The target is a bacteriocin-protection protein from Chloroflexota.

Target sequence: MTDSRSLLTFPNRAAWRNWLELNHSDAEEAWLVLRKKTAEGASLSLEEAVREALCFGWIDGKLKSLDRARYSLRFSPRKPNSVWSISNVRRVGELISEGLMKEAGLQRMAEGHLSGQWEAAVRREQVDLIPSDLAKALRRRKGAIGAYRNLAPSRRKQLLHWLMTSKRPETREKRIEAIVEEVTG

The starting design, a helical minibinder of 63 residues: MSELTRLLVEVLVDNDGEAHSAFSRFLRRQARRGSRRSLRERIREAAREALREARRIRRERRR

Here is the predicted structure of the unmutated complex.
């Protein structure tokens, strides 16, 4: 081939899984040819590819369009400190329930917990999450907890992120009061 | 379904924030101790500890 990258095409989920079984520990990457949603045909789906990769501690990354019907997607071993998405957290839970996770996948999951990236992914997606100290402050004001939950989801996420990045107790307390004032004012 | 699988489903898939947080703490504790246990044994032990901790907390809240 003209460069070190080779495009791989698999007819189904089982073929991709078998490739990962044989190669996940030694290969540095795999560029999979996948079909865009507008194209029909029996082939390995994006969801199937991502799920099998997670079983072996691999993750999807860079996407390159090939033509109107196809694109290539890079899969590679997950790095220990990489960011976790809530989608991949959920996929791992489902794969565990199905008994499909391999030792390599469990290793990367454990590393996600050790790095804090797993918890961060869960926290980012829980729009109804209210830290206990903020919840206590909101309960002291009539209607405040409901008003907080009625904020636009993006605003609620912004405020939660702002609160969670405080490092000093004094700063956290001031930010809690600011949030309470915003929703009651 | 293996014991490890059942434990991980209970800790990670059931939305119990206490168990999830405890799992991360116990897994970090094992990493700091330099355990000679295999990865599966470390995960199993952390999951068991997390569930015991979460159950203990829930019982105390019900009093």
């Amino acid at each position: 081939m003209t460069d070190s990258r080779s495009l791989l095409t698999f007819p189904n989920r089982a073929a991709w899984r078998n490739w990962l079984e044989l190669n996940h520990s030694d290969a540095e990457e795999a560029w999979l040819v996948l079909r865009k949603k507008t194209a029909e045909g029996a082939s390995l789906s994006l969801e199937e590819a991502v799920r099998e990769a997670l079983c072996f501690g691999w993750i999807d990354g860079k996407l390159k369009s090939l033509d109107r019907a196809r694109y290539s997607l890079r899969f590679s071993p997950r790095k220990p400190n990489s960011v976790w998405s809530i989608s991949n957290v959920r996929r791992v839970g489902e794969l565990i329930s199905e008994g499909l996770m391999k030792e390599a996948g469990l290793q990367r999951m454990a590393e996600g917990h050790l790095s804090g990236q797993w918890e961060a992914a869960v926290r980012r997606e829980q729009v109804d999450l209210i830290p206990s100290d903020l919840a206590k402050a909101l309960r002291r004001r009539k209607g405040a907890i409901g008003a907080y939950r009625n904020l636009a989801p993006s605003r609620r996420k912004q405020l939660l992120h702002w609160l969670m990045t405080s490092k000093r107790p004094e700063t956290r307390e001031k930010r809690i009061e600011a949030i309470v004032e915003e929703v009651t004012g | 379904m293996s014991e490890l699988t059942r434990l991980l489903v209970e800790v990670l898939v059931d939305n119990d924030g206490e168990a999830h947080s405890a799992f991360s703490r116990f897994l970090r504790r094992q990493a700091r101790r330099g355990s000679r246990r295999s990865l599966r044994e470390r995960i199993r032990e952390a999951a068991r500890e997390a569930l015991r901790e979460a159950r203990r907390i829930r019982r105390e809240r019900r009093r």

The site is a mostly helical stretch of the target from V89 to V122. It mixes nonpolar side chains (I96, L106, M109, L114, W118) with polar ones (S97, Q107, H113) and the acids E103 and E119. Every residue named here with a number above 63 is the target's, and the rest are the binder's. All structures and binding outcomes are computed predictions, and none comes from an assay.

At the start, binder helix 1 lies along target G93, I96, S97 and M109, helix 2 covers A110, H113, L114 and E119, and helix 3 meets E103, L106 and Q107. Each design is made from, and compared with, the best one so far, called the reference.

The L8R variant, in helix 1, probably binds far less strongly than the starting design. L8 rests against target I96, and with arginine there the complex cannot be modelled reliably. A likely reason is that a charged group pays to shed water beside isoleucine and gets no partner in return.

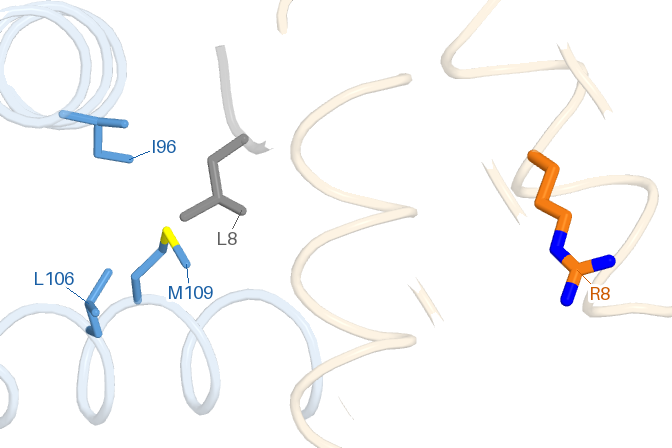
L8R laid onto the earlier pose near target I96, L106 and M109, with the old side chain gray, the new one orange and target residues blue. Dashes in these pictures mark polar contacts in a single prediction; the discussion ignores those that don't recur across predictions.

Next is V9F, on the same helix, and the result is predicted to be a looser binder than the reference. V9 sits against target S97, while the phenylalanine design finds no dependable placement. The ring may be too large for the space that valine occupies.

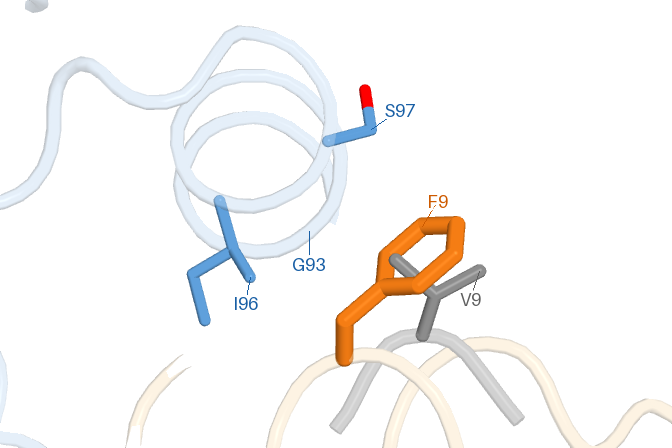
V9F beside target G93, I96 and S97.

After T5E, near the start of helix 1, the binder likely binds much tighter. Glutamate leans on target I96 as threonine does. Elsewhere, binder M1 gains contact with S97, and F23 takes over from L12 against target M109. Glutamate's methylene groups can cover a nonpolar surface while its charge stays in water, and it suits a helix better than threonine, so either property may contribute. T5E is carried forward in the new reference.

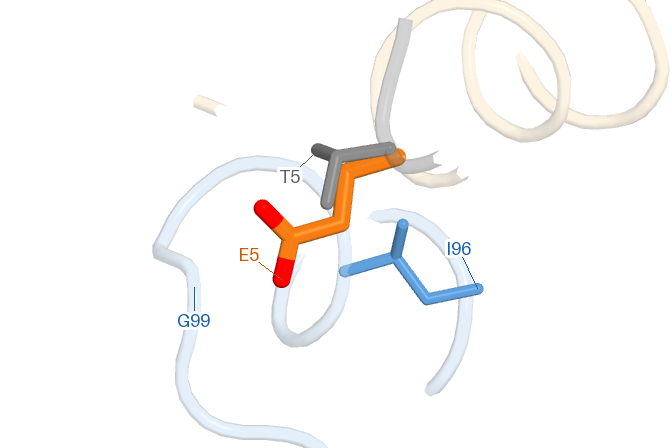
T5E with target I96 and G99.

L4Q, one residue earlier, makes predicted binding much weaker. Leucine and glutamine both only graze target L106, so the contacts do not explain the loss. Leucine may help hold the binder's own helices together.

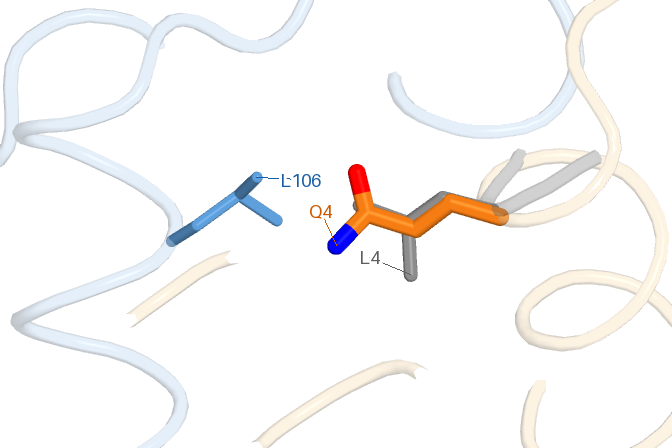
L4Q near target L106, with the old binder laid onto the new pose.

What L12E does, late in helix 1, is sharply reduce expected binding. In the reference, L12 lies against target W118, and with glutamate no trustworthy complex emerges. A carboxylate is presumably a poor substitute for a hydrocarbon side chain against the indole ring.

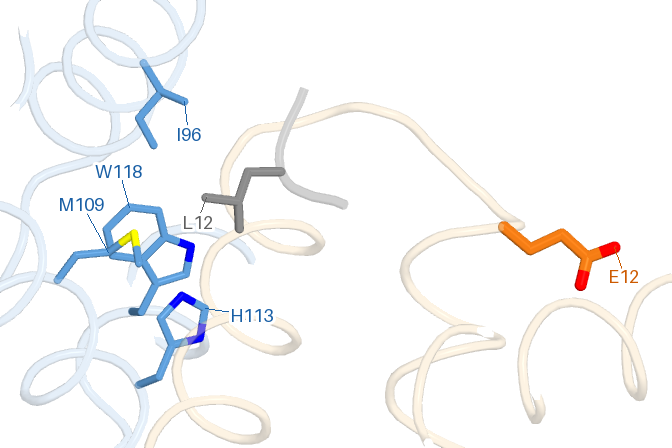
L12E laid onto the earlier pose, among target I96, M109, H113 and W118.

Predicted affinity decreases following S24T in helix 2. Serine hydrogen-bonds to target H113 and touches E119, whereas threonine keeps only the hydrogen bond. Along the helix, F23 loses target M109, L27 loses A110, and R28 loses its salt bridge to E119. The added methyl group seems to nudge helix 2 out of its fit.

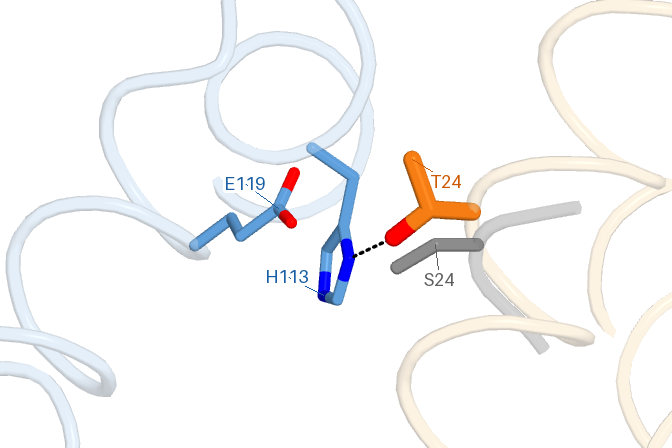
S24T with target H113 and E119.

Back on helix 1, the V9Q variant probably binds far less strongly. Valine in the current reference contacts both target I96 and S97, but glutamine retains only S97. Binder E5 also loses I96, L12 loses W118 and L39 loses L106. As with phenylalanine, a larger side chain appears to disturb how the binder sits.

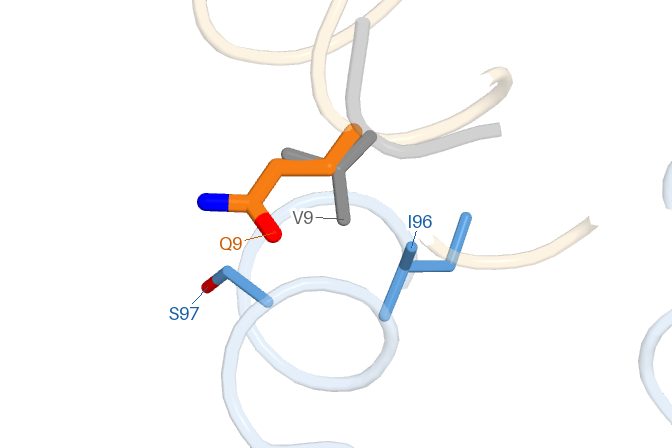
V9Q next to target I96 and S97.

The next replacement is D14N, in the loop after helix 1, and the design is modelled as a much tighter binder than the reference. Neither residue holds a lasting contact with the target, yet helix 2 engages more fully: H20 settles against target W118, S21 against E119 and S24 against H113. The effect looks indirect. Removing the charge may change the loop's preferred shape or ease the approach to the site's acids. The reference now carries T5E and D14N.

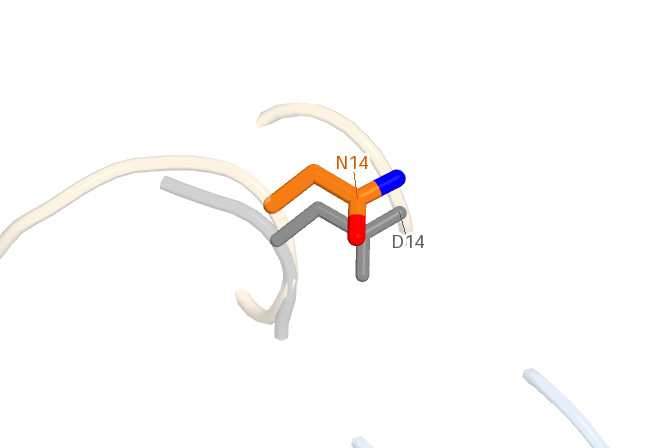
D14N, with the old binder laid onto the new pose and no target residue near enough to draw.

After R62A, in the C-terminal tail, the binder likely binds about as before. Neither side chain engages the target steadily, and the loss of packing between binder S21 and target E119 has no evident cost. The replacement is not kept.

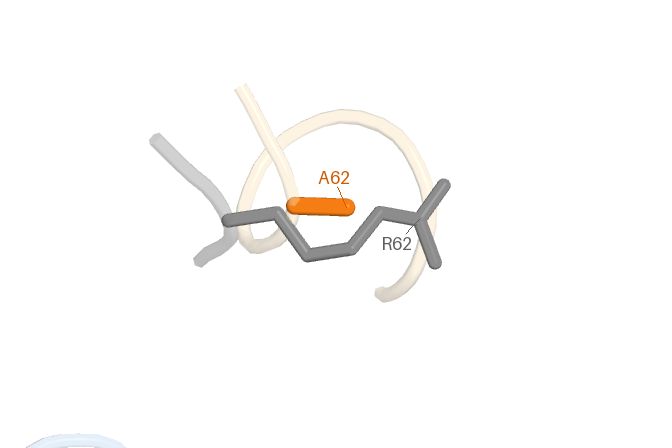
R62A, with the old binder laid onto the new pose and no target residue in range.

E18R, early in helix 2, makes computed binding little different. The position has no persistent target partner with either charge, which is probably why the reversal is tolerated. The reference keeps E18.

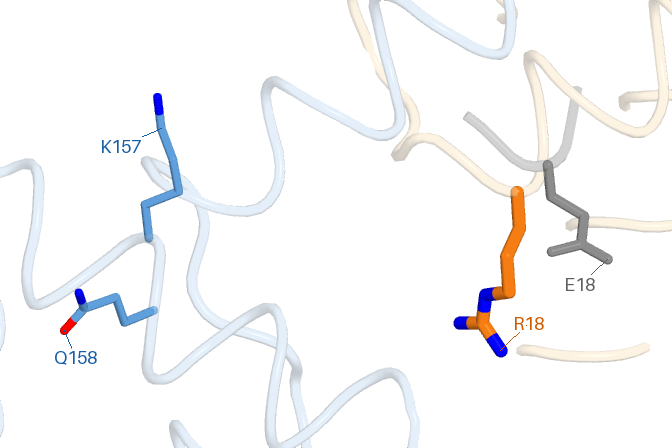
E18R with target K157 and Q158.

What the neighbouring A19R does is leave predicted binding roughly as it is. Neither residue makes a stable target contact. Binder L27 trades target H113 for L114, S21 loses its packing with E119, and R40 loses its salt bridge to E103. These shifts apparently cancel or matter little, and the reference stands.

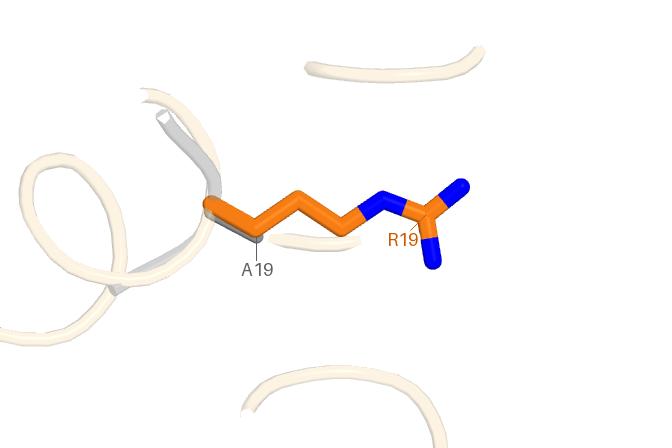
A19R, with no target residue close enough to draw.

Following S21W in helix 2, modelled affinity decreases. Serine both touches target E119 and hydrogen-bonds to it. Tryptophan stays against E119 and reaches V122, but the hydrogen bond goes, as does the packing of L8 with target M109 and of S24 with H113. The extra surface apparently does not make up for a small, well-placed hydroxyl.

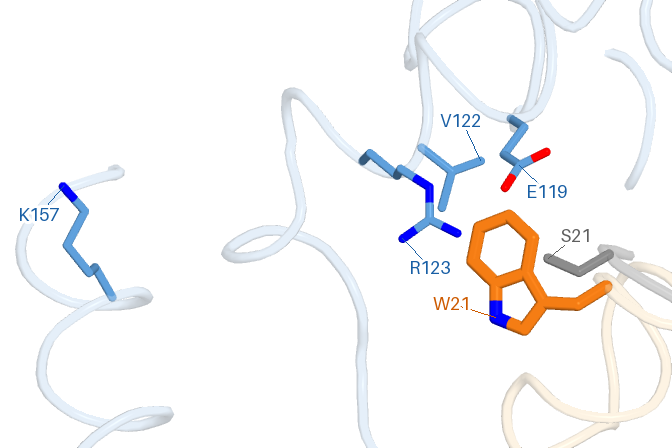
S21W among target E119, V122, R123 and K157.

At the same position, the S21D variant probably binds far less strongly. Aspartate still touches target E119, but puts a negative charge beside it in place of a hydrogen-bond donor, and S24 again loses its packing with H113. Both replacements of S21 give up the hydrogen bond, and repulsion plausibly explains why this one costs more.

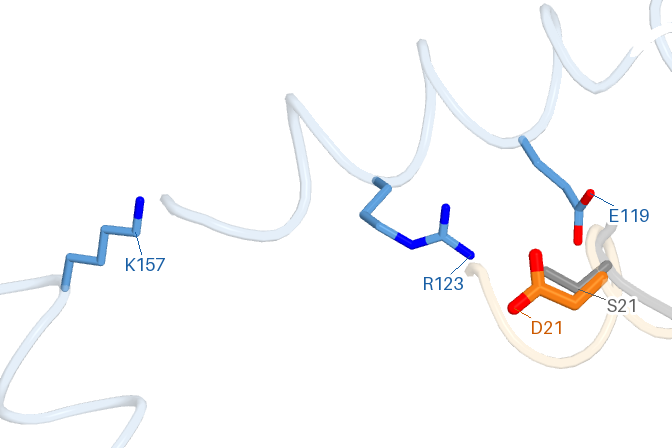
S21D near target E119, R123 and K157.

With R28L, farther along helix 2, the design is expected to be a much looser binder than the reference. Arginine hydrogen-bonds to the backbone of target H113, lies along L114 and forms a salt bridge with E119. Leucine preserves only the L114 contact, and the packing of V9 with I96 and of S21 with E119 also disappears. Much of arginine's value therefore seems to lie in its charged tip.

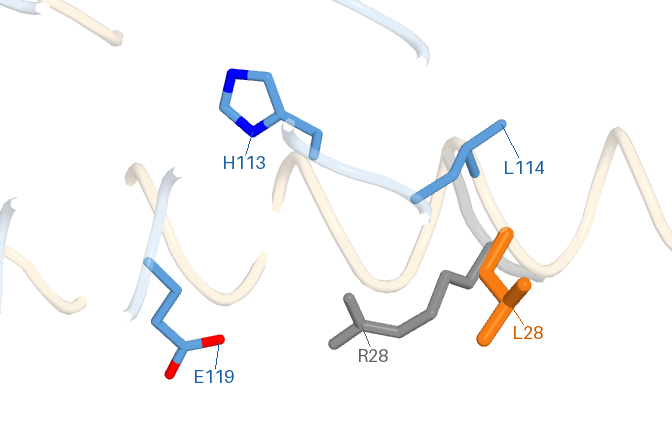
R28L with target H113, L114 and E119.

After V9L in helix 1, the binder likely binds much more loosely. Leucine keeps target S97 but loses I96. Binder E5 also leaves I96, H20 loses its hydrogen bond to W118, and S21 loses its packing with E119. Leucine is nonpolar like valine, so hydrophobicity alone is not enough. Phenylalanine, glutamine and leucine all reach farther than valine, which suggests that compact shape is what counts.

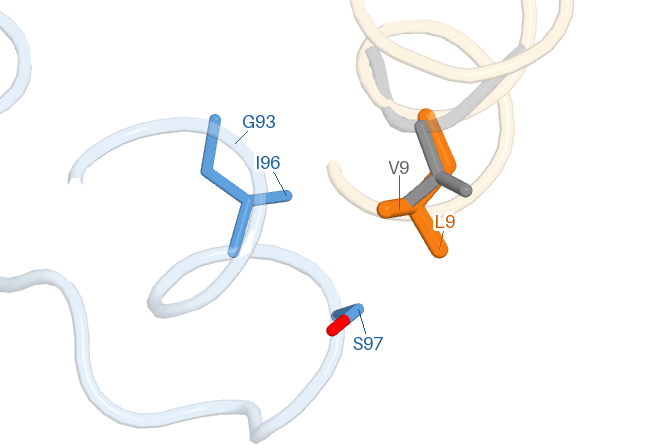
V9L beside target G93, I96 and S97.

S24A, in the middle of helix 2, makes predicted binding much weaker. Alanine still touches target H113, but the hydrogen bond to it and the contact with E119 are gone. Binder H20 loses both its hydrogen bond and its packing with W118, and M1 comes away from S97. Taken with S24T, this suggests that the position needs a hydroxyl without added bulk.

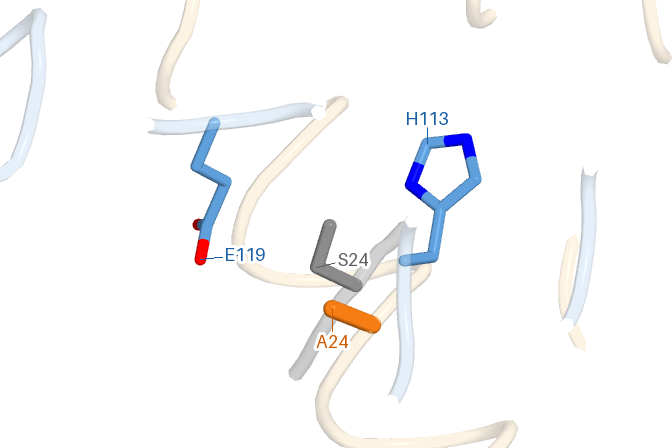
S24A next to target H113 and E119.

What R28W does, on the same helix, is greatly reduce modelled binding. Like leucine, tryptophan keeps target L114 while giving up the backbone hydrogen bond to H113 and the salt bridge to E119. The packing of S21 with E119 and of S24 with H113 is lost too, along with the salt bridge from R40 to target E103. A large ring seems no substitute for arginine's polar contacts.

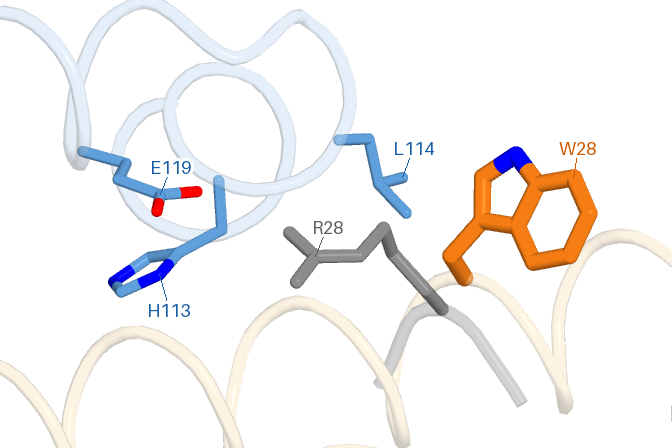
R28W among target H113, L114 and E119.

Computed affinity falls steeply following L39M in helix 3. Leucine nestles among target E103, L106 and Q107, whereas methionine contacts Q107 and A110. Binder I43 comes against L106 and A110, L12 moves from W118 to M109, and H20 loses its packing with W118 and V122. The unbranched side chain may let the binder shift away from the W118 end of the site, and the new contacts apparently do not compensate.

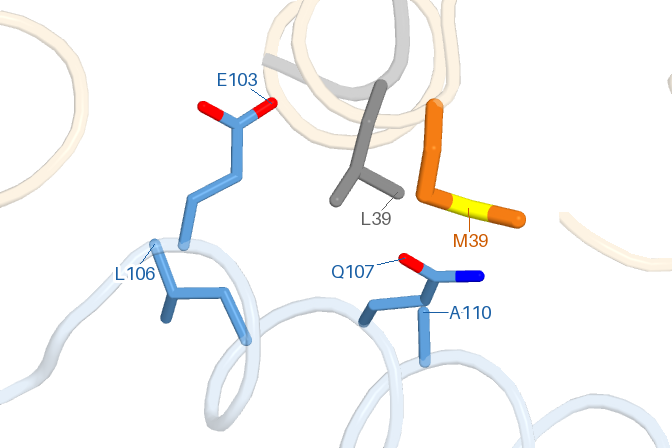
L39M with target E103, L106, Q107 and A110.

The best design overall carries T5E and D14N. It is predicted to bind far more strongly than the starting design, and its interface is modelled with confidence.

Final sequence: MSELERLLVEVLVNNDGEAHSAFSRFLRRQARRGSRRSLRERIREAAREALREARRIRRERRR

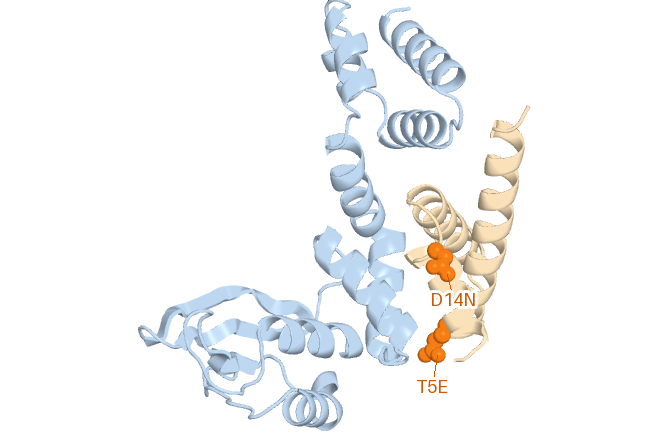
The final complex, with the target pale blue, the binder pale orange and the side chains from T5E and D14N as orange spheres.

The predictions favor a binder that combines closely fitted nonpolar residues with a specific polar network. On helix 1, they favor L8 against target I96 and M109, a compact V9 against I96 and S97, and L12 against W118. They prefer glutamate to threonine at position 5, beside I96. They also prefer leucine to glutamine at 4 and asparagine to aspartate at 14, although these positions have little or no contact with the target.

On helix 2, the favored residues are small hydroxyl-bearing serines at 21 and 24, bonding to target E119 and H113 respectively, and an arginine at 28 that engages both. On helix 3, a branched leucine at 39 suits target E103, L106 and Q107. Binder M1, V13, H20, F23, L27 and R40 complete the modelled interface but are untested, while positions 18, 19 and 62 tolerate the replacements tried without benefit.

The changes to avoid are charge at binder positions 8 and 12, longer side chains at 9, an acid or a bulky ring at 21, a missing hydroxyl or extra branching at 24, and nonpolar substitutes for R28. Even replacements that look conservative, such as V9L, S24T and L39M, lower predicted affinity for this site.